# Changing an antibody Fv against 4-carboxymuconolactone decarboxylase

The target was 4-carboxymuconolactone decarboxylase from Pseudomonadota.

Target sequence (residues written without a prefix): MSDKVNPVDQAIADALRVYDVVPQFSRLRQDVLMGDVWQQPELSPRVRSMVTCTVLAVLGKIEDLGAHLRKAEENGVTVEELRGMIVQIAFYAGWPTGLGFARAALPFLEKDAAQN

Starting Fv (heavy chain H: and light chain L:, each numbered sequentially): VH: DVQLQESGPSLVKPSQTLSLTCSVTGDVKSIYAVSWIRKFPGNRLEYMGYVNLRGLAKYNPSLKSRISITRDTSKNQYYLDLNSVTTEDTATYYCANFSFEYWGQGTLVTVSA VL: DIVLTQSPATLSVTPGNSVSLSCRASQSVYLDLHWYQQKSHESPRLLIKYISLRASGIPSRFSGSGSGTDFTLSINSVETEDFGMYFCQQSYNFPATFGGGTKLEIK

Co-folded model of the target and the binder:
């Protein structure tokens, strides 16, 4: 039908196919990842999002990174913090990695720049 | 398979504490957390909170000052305490596992003078 | 909290016809949108998990679709046993929230 596929939509579709055929994976995601790890008090949801986005960027998981950047915004990660993360990641994980993170974050960075 | 069942009083007076028990039987090892949910007259469902096997409890902020959810793993029982109830807490109370695949039958609790 | 808005509030249908129930989220809930059926005097029953995955034992006439903020439960060839309340629920952010429900009644 469509000649173009949104990478985020494709990642969701693939995840649903996985959860259908490996139900333990979705159960552990819900009960343990979301219901325990993300809820523990050692790190706030904001800080957990910063860590998660960094790991996804370093591993080159750009489709998953887009979803987690939205979650990071919801959890209170600011655009200024995203700018700092870009630079930090570039110097510890390599310039292409930092640029990849920055590219995924453009919708947030450009929206903020246009409003200010 | 797993079975959940709520028990406790069906009538509670205003300002008292509503206390309910959820008993889990069957494949109890498959239950990672137990949630409490209530359904008001008029069919509105409200998620109240949960407690998991590691002892982490999380509560709906709308109830945080009034709610406590605890467990006794040796009895496979989970407890809901809701303090300072009013008539607005009249609802059918359910326990369920975290993903809401298994639900108890529900227990109607009426708060009335 | 993420608000889920269901429409219509009530849907009357003749058995054999197909219907669609809408659930709209106040923000993206990713894939974490689920559907439940509740008949009179019964507990909620999980129908669809994660947008489109039927729970065990759910007839194939039930299907789910949607993405982001707009989701649909479809019932193909409604049967008399299908009447009751239908709720969507999100598990994307704590606390979990439910829609206000759609009552499916037989015309």
């Amino acid at each position: 039908m469509s000649d173009k596929v949104n990478p985020v939509d494709q990642a969701i579709a693939d995840a649903l196919r996985v959860y259908d055929v490996v139900p333990q994976f979705s159960r552990l995601r819900q009960d343990v990842l979301m219901g325990d790890v993300w809820q523990q008090p050692e790190l706030s949801p904001r800080v957990r999002s910063m860590v998660t986005c960094t790991v996804l960027a370093v591993l080159g998981k750009i489709e998953d990174l887009g979803a987690h950047l939205r979650k990071a915004e919801e959890n209170g990660v600011t655009v200024e913090e995203l700018r700092g993360m870009i630079v930090q990641i570039a110097f510890y994980a390599g310039w292409p990695t930092g640029l990849g993170f920055a590219r995924a974050a453009l919708p947030f960075l450009e929206k903020d720049a246009a409003q200010n | 398979d797993v079975q959940l069942q709520e028990s406790g009083p069906s009538l509670v007076k205003p300002s008292q504490t509503l206390s309910l028990t959820c008993s889990v039987t069957g494949d109890v090892k498959s239950i990672y957390a137990v949630s409490w949910i209530r359904k008001f007259p008029g069919n509105r469902l409200e998620y109240m909170g949960y407690v998991n096997l590691r002892g982490l409890a999380k509560y709906n902020p709308s109830l945080k000052s009034r709610i406590s959810i605890t467990r006794d793993t040796s009895k496979n029982q989970y407890y809901l305490d809701l303090n300072s109830v009013t008539t607005e807490d009249t609802a059918t109370y359910y326990c369920a596992n975290f993903s809401f695949e298994y639900w108890g039958q529900g227990t109607l609790v009426t708060v009335s003078a | 909290d993420i608000v889920l808005t269901q429409s219509p509030a009530t849907l009357s249908v003749t058995p054999g016809n197909s219907v669609s129930l809408s659930c709209r989220a106040s923000q993206s809930v990713y894939l974490d949108l689920h559907w439940y059926q509740q008949k009179s005097h019964e507990s909620p029953r999980l129908l669809i998990k994660y947008i489109s995955l039927r729970a065990s034992g759910i007839p194939s006439r039930f299907s789910g679709s949607g993405s982001g903020t707009d989701f649909t439960l479809s019932i193909n060839s409604v049967e008399t046993e299908d009447f009751g309340m239908y709720f969507c629920q999100q598990s994307y952010n704590f606390p979990a929230t439910f829609g206000g429900g759609t009552k499916l009644e037989i015309k």

All structures and binding outcomes here are computed predictions, with no measured affinities behind them.

Step 1. For binding to the target, H:Y50L + L:L31I + L:Y50H was predicted to be very harmful. In the parent sequence, H:Y50 hydrogen-bonded to the backbone of target G35, L:L31 rested against L16 and Y19, and L:Y50 touched S26 and hydrogen-bonded to Q30. The variant could not be placed reliably on the target, leaving the cause unresolved.

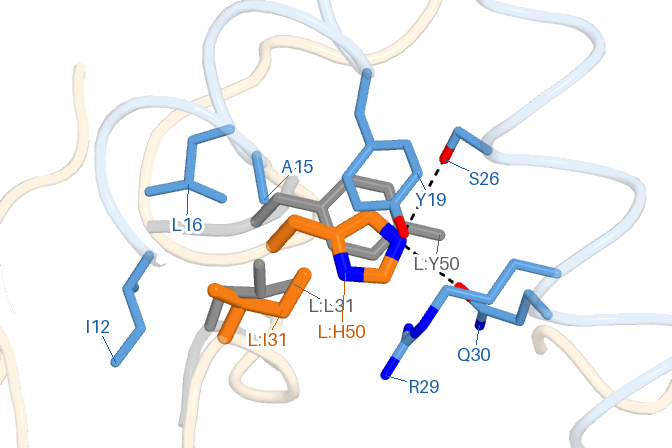
L:L31I and L:Y50H near target L16, Y19, S26 and Q30, with old side chains gray, new ones orange and target residues blue. In every panel, a dashed line is a polar contact in that particular model; only those that persist from model to model count as bonds in the text.

Step 2. Versus the parent sequence, H:Y50L + H:R54N + H:F98T was predicted to bind far worse. It removed the hydroxyl that reached target G35, the charge that paired with D36, and the CDR-H3 ring lying against Q30, D31 and G35. No dependable model of the complex emerged to show which loss mattered.

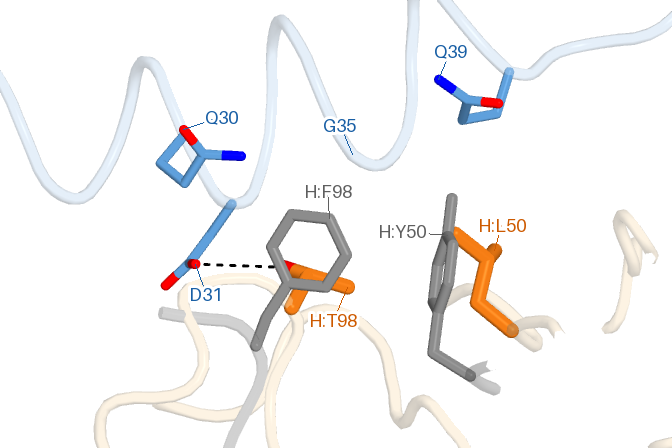
H:F98T and H:Y50L with target Q30, D31, G35 and Q39.

Step 3. The L:Y92W variant was expected to bind more strongly. In CDR-L3, tyrosine had contacted target K71 and hydrogen-bonded to E74. Tryptophan gave up E74 but kept the backbone hydrogen bond to K71 and spread across M34, A67, H68 and K71, suggesting that its larger ring filled this partly nonpolar patch better. L:Y30 also gained a hydrogen bond to D64. This variant became the parent sequence.

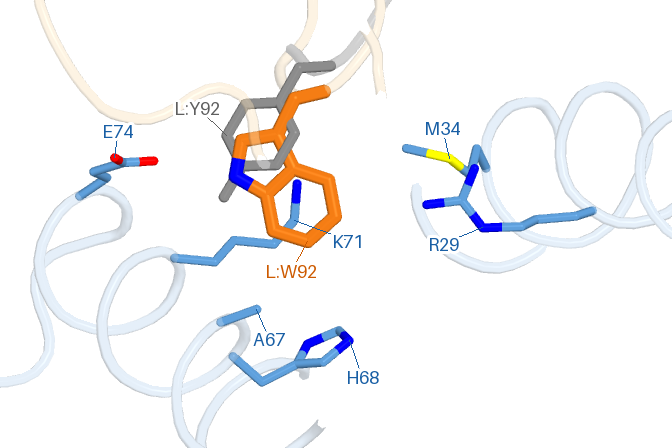
L:Y92W among target M34, A67, H68, K71 and E74.

Step 4. Predicted affinity after H:Y50T + H:F98L + L:Y50H stood far below that of the parent sequence. Threonine lost the hydrogen bond to target G35, leucine touched D31 in place of Q30, and histidine only grazed the S26 and Q30 surface that tyrosine had covered. All the new side chains were smaller, so poorer coverage was a plausible shared cause.

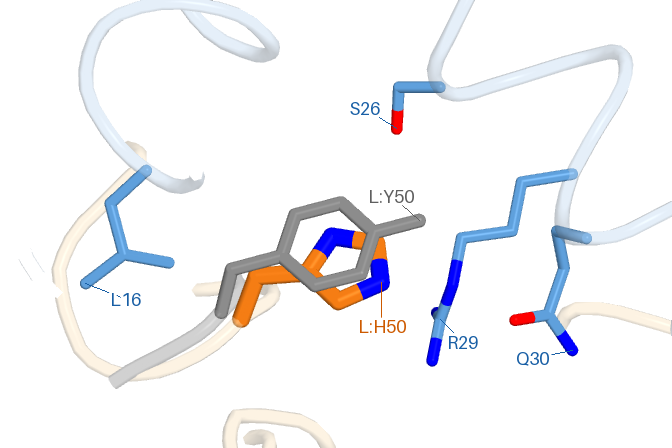
L:Y50H beside target L16, S26, R29 and Q30.

Step 5. H:L56N was very harmful to predicted binding. This CDR-H2 leucine had leaned on target Q39, whereas asparagine hydrogen-bonded to Q40. H:K58 gained a hydrogen bond to Q39 as well, while L:L31 lost touch with I12. Added hydrogen bonds apparently did not replace the nonpolar contact, perhaps because exposed polar groups already bond well to water.

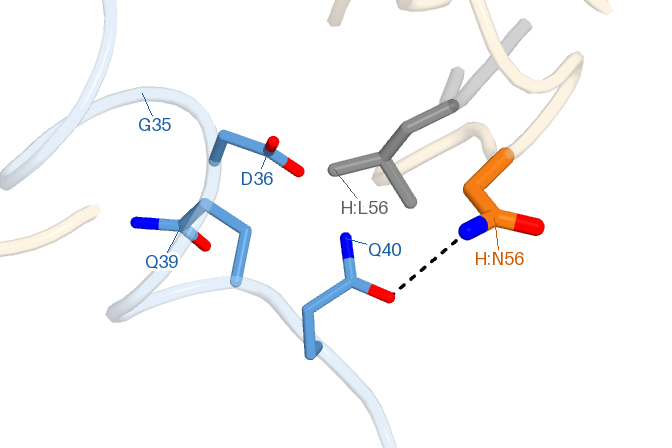
H:L56N near target Q39 and Q40.

Step 6. Versus the parent sequence, H:N52S bound far worse in the prediction. The CDR-H2 asparagine had hydrogen-bonded to target D36, which serine hardly reached. Serine can also donate a hydrogen bond, so its shorter length was the likely problem.

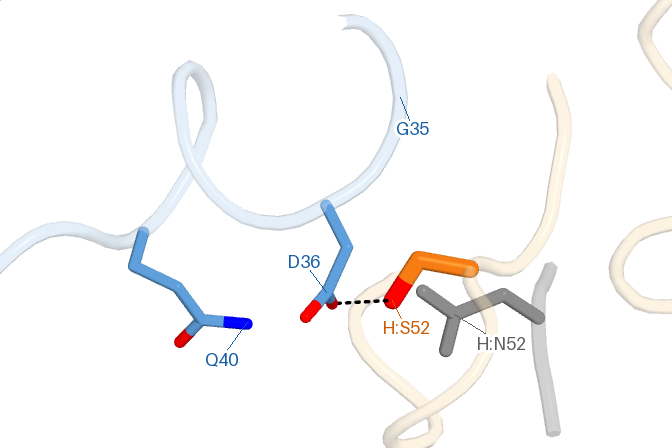
H:N52S with target G35, D36 and Q40.

Step 7. The L:Y50V variant was expected to bind much less strongly. The CDR-L2 tyrosine had lain across target S26 and Q30, but valine contacted only L16. A short, branched side chain evidently could not stand in for a flat ring along this helix.

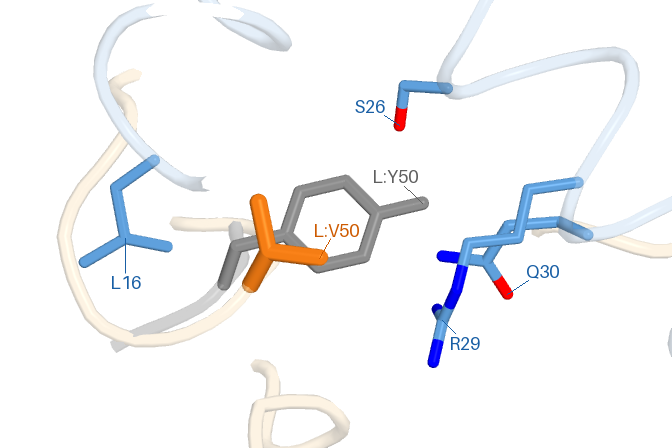
L:Y50V with target L16, S26 and Q30.

Step 8. Computed affinity after H:L56P + L:S28Y + L:N93G stood below that of the parent sequence. The new CDR-L1 tyrosine kept serine's contact with target R70 and added A67. However, proline lost the contact with Q39, and glycine lost the hydrogen bond to K71. These losses may have outweighed the gain, though the changes were not separated.

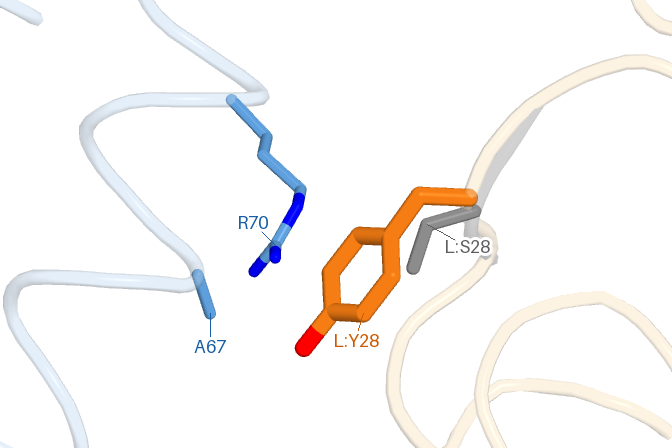
L:S28Y beside target A67 and R70.

Step 9. For binding to the target, H:Y50L alone was predicted to be harmful. Tyrosine had both touched target G35 and hydrogen-bonded to its backbone, while leucine made no lasting contact. H:R54 also fitted less closely against D36. Glycine leaves the backbone accessible, which probably suited a long side chain tipped with a hydroxyl.

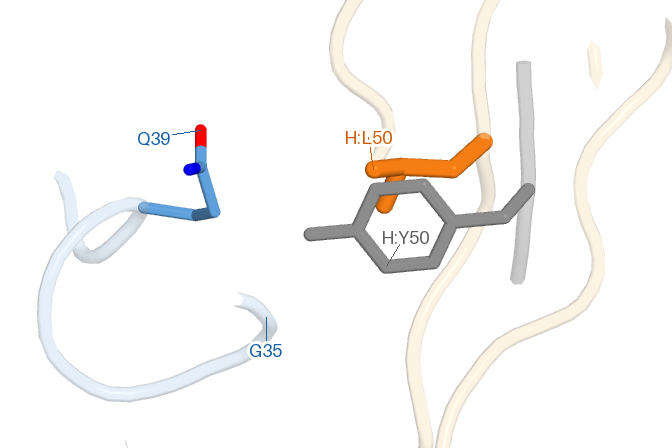
H:Y50L near target G35 and Q39.

Step 10. Versus the parent sequence, H:L56Y + H:K58Y + L:Y30V was modelled as binding far worse. H:Y58 preserved lysine's contact with target Q39, but H:Y56 left Q39 and only brushed Q40. In CDR-L1, valine kept I12 while losing A67 and the hydrogen bond to D64. The losses in either chain could have contributed.

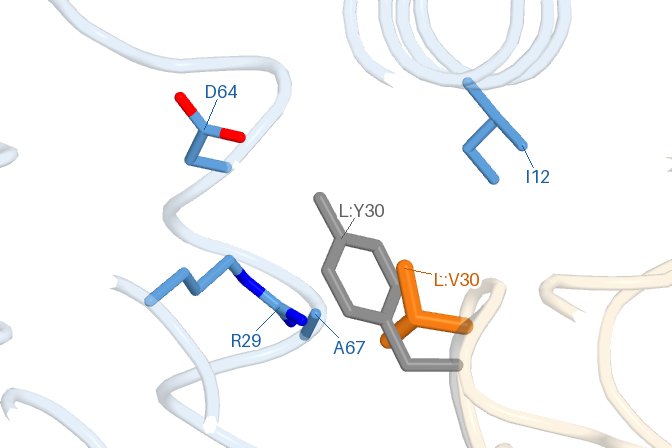
L:Y30V with target I12, D64 and A67.

Step 11. The H:Y32L + H:K58R + L:D32E variant was expected to bind much less strongly. In the parent sequence, H:Y32 lay against target D31 and V32, H:K58 met Q39, and L:D32 formed a salt bridge with R29. Although every charge was conserved, the variant's placement was too uncertain for contacts to explain the result.

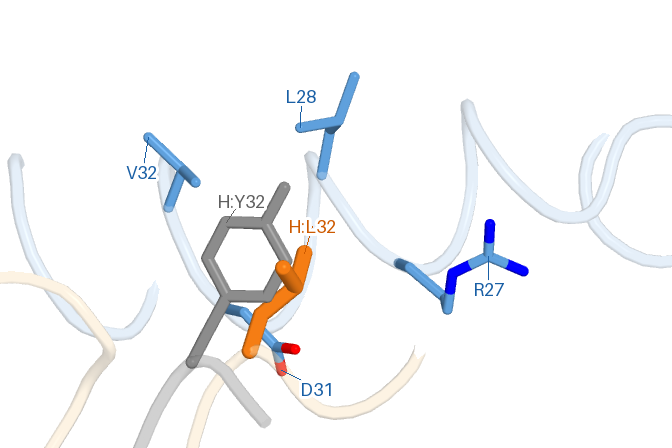
H:Y32L near target D31 and V32.

Step 12. Predicted affinity after H:Y32K + L:Q27G + L:Y50F stood above that of the parent sequence. The CDR-H1 lysine lost target V32 but stayed against D31, where a positive charge could be favorable, although no salt bridge was seen. Glycine largely relinquished E74, and L:N93 lost its hydrogen bond to K71. Phenylalanine still covered S26 and Q30, suggesting that the ring mattered more than the hydroxyl. No single change could be credited, and all were carried into the new parent sequence.

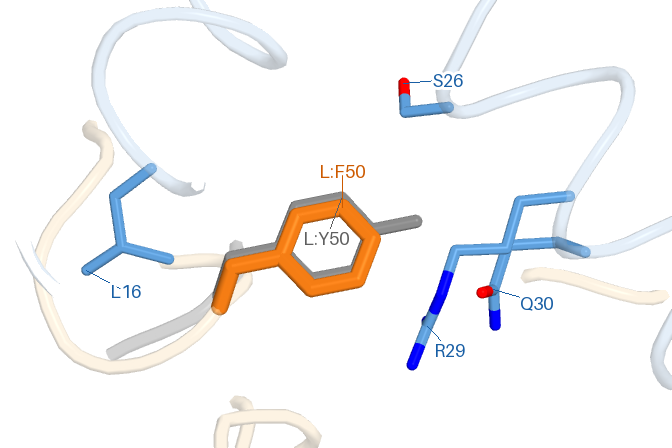
L:Y50F against target S26 and Q30.

Step 13. L:G27D + L:S28V + L:Y30F was very harmful to computed binding. Aspartate formed a salt bridge with target R70 but also sat near E73 and E74, which could repel it. Valine and phenylalanine kept their predecessors' surface contacts yet lacked the hydroxyls that had bonded to R70 and D64, respectively. Repulsion, lost hydrogen bonds or both may have been responsible.

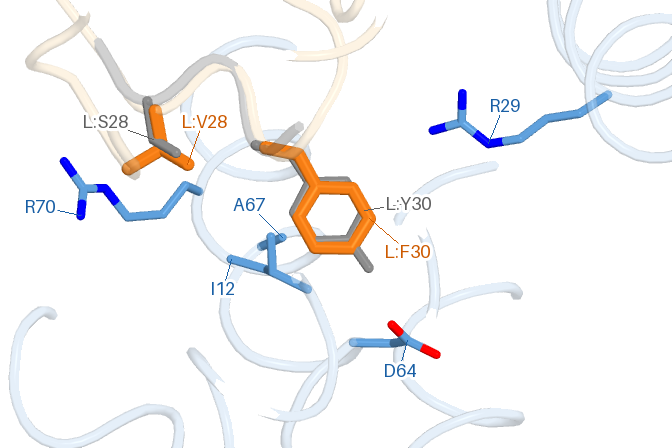
L:Y30F and L:S28V with target I12, D64, A67 and R70.

Step 14. Versus the parent sequence, L:Y30P was predicted to bind far worse. Proline retained target A67 but lost I12 and the hydrogen bond to D64, and neighboring L:L31 lost Y19. Proline may also have constrained the loop. Like valine and phenylalanine before it, it could not supply tyrosine's combination of ring and hydroxyl.

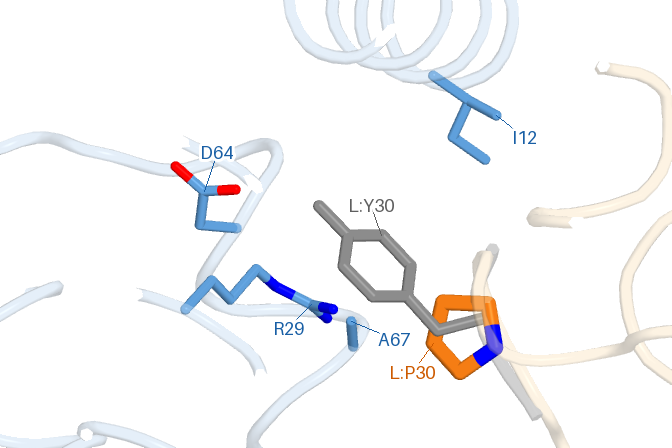
L:Y30P with target I12, D64 and A67.

Step 15. The L:F50Y + L:W92Y + L:N93S variant was expected to bind much less strongly. L:Y50 touched target S26 but no longer Q30, L:Y92 held K71 without reaching M34, A67 or H68, and serine lost asparagine's faint contacts. The CDR-L1 hydrogen bonds to R70 and D64 also disappeared. This fitted the advantage of tryptophan in step 3, without isolating it.

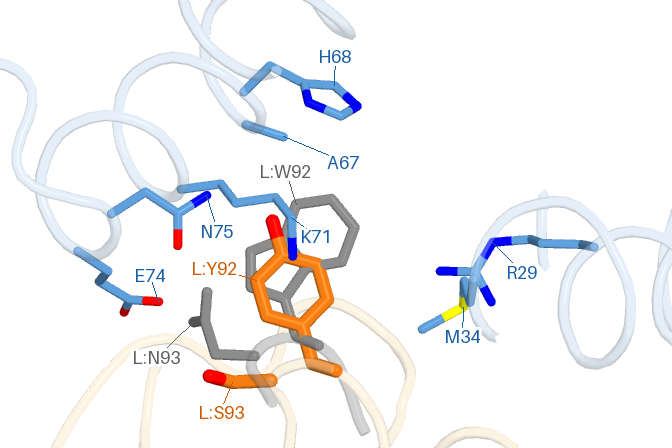
L:W92Y and L:N93S near target M34, A67, H68 and K71.

Step 16. Modelled affinity after H:K58Y + L:F50L + L:F94S stood far below that of the parent sequence. Tyrosine and serine both largely abandoned target Q39, which lysine and phenylalanine had contacted. Leucine touched Y19 instead of S26 and Q30, recalling how valine had left the same surface. Either site could have contributed to the decline.

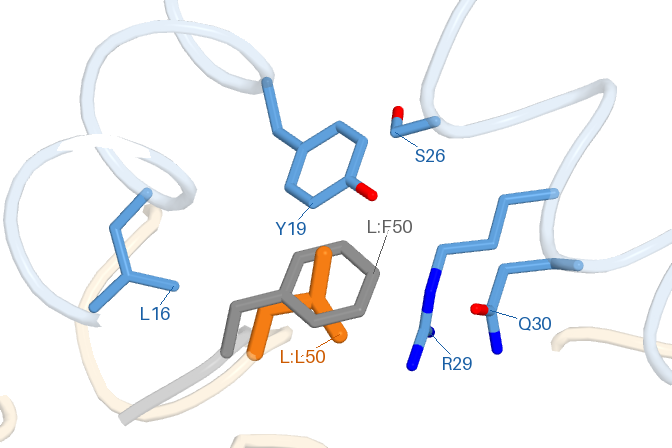
L:F50L with target Y19, S26 and Q30.

The best design came from step 12 and carried H:Y32K + L:Q27G + L:Y50F + L:Y92W. It was predicted to bind better than the starting Fv, with a confidently modelled interface.

Final sequence: VH: DVQLQESGPSLVKPSQTLSLTCSVTGDVKSIKAVSWIRKFPGNRLEYMGYVNLRGLAKYNPSLKSRISITRDTSKNQYYLDLNSVTTEDTATYYCANFSFEYWGQGTLVTVSA VL: DIVLTQSPATLSVTPGNSVSLSCRASGSVYLDLHWYQQKSHESPRLLIKFISLRASGIPSRFSGSGSGTDFTLSINSVETEDFGMYFCQQSWNFPATFGGGTKLEIK

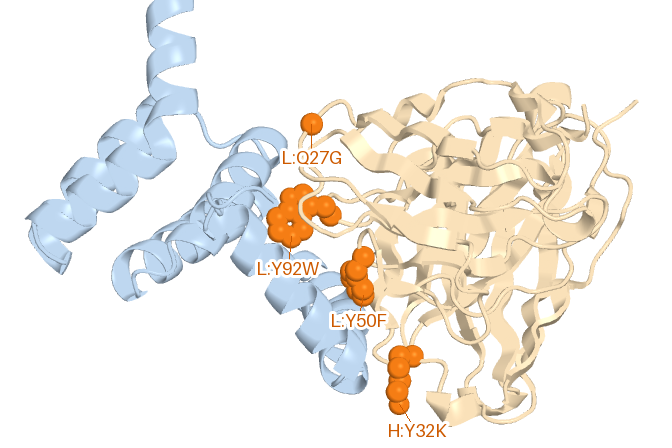
The final complex, with the target pale blue, the binder pale orange and side chains that differ from the start as orange spheres.

The predictions favored aromatic light-chain residues against the target's helices: tryptophan at L:92 over M34, A67, H68 and K71, phenylalanine or tyrosine at L:50 over S26 and Q30, and tyrosine at L:30 spanning I12 and A67 while bonding to D64. In CDR-H2, they favored tyrosine at H:50 for the G35 backbone, asparagine at H:52 for D36, and leucine at H:56 beside Q39. Each of these positions was probed by a change made alone.

The best design also kept salt bridges from H:R54 to target D36 and from L:D32 to R29, along with the nonpolar contacts of H:F98, L:L31 and L:F94. These positions were changed only in combinations, so their individual value remained uncertain. Overall, the predictions argued against shrinking interface rings, shortening hydrogen-bond donors and trading nonpolar contact for exposed polar bonds, and more tentatively against placing negative charge near target E73 and E74.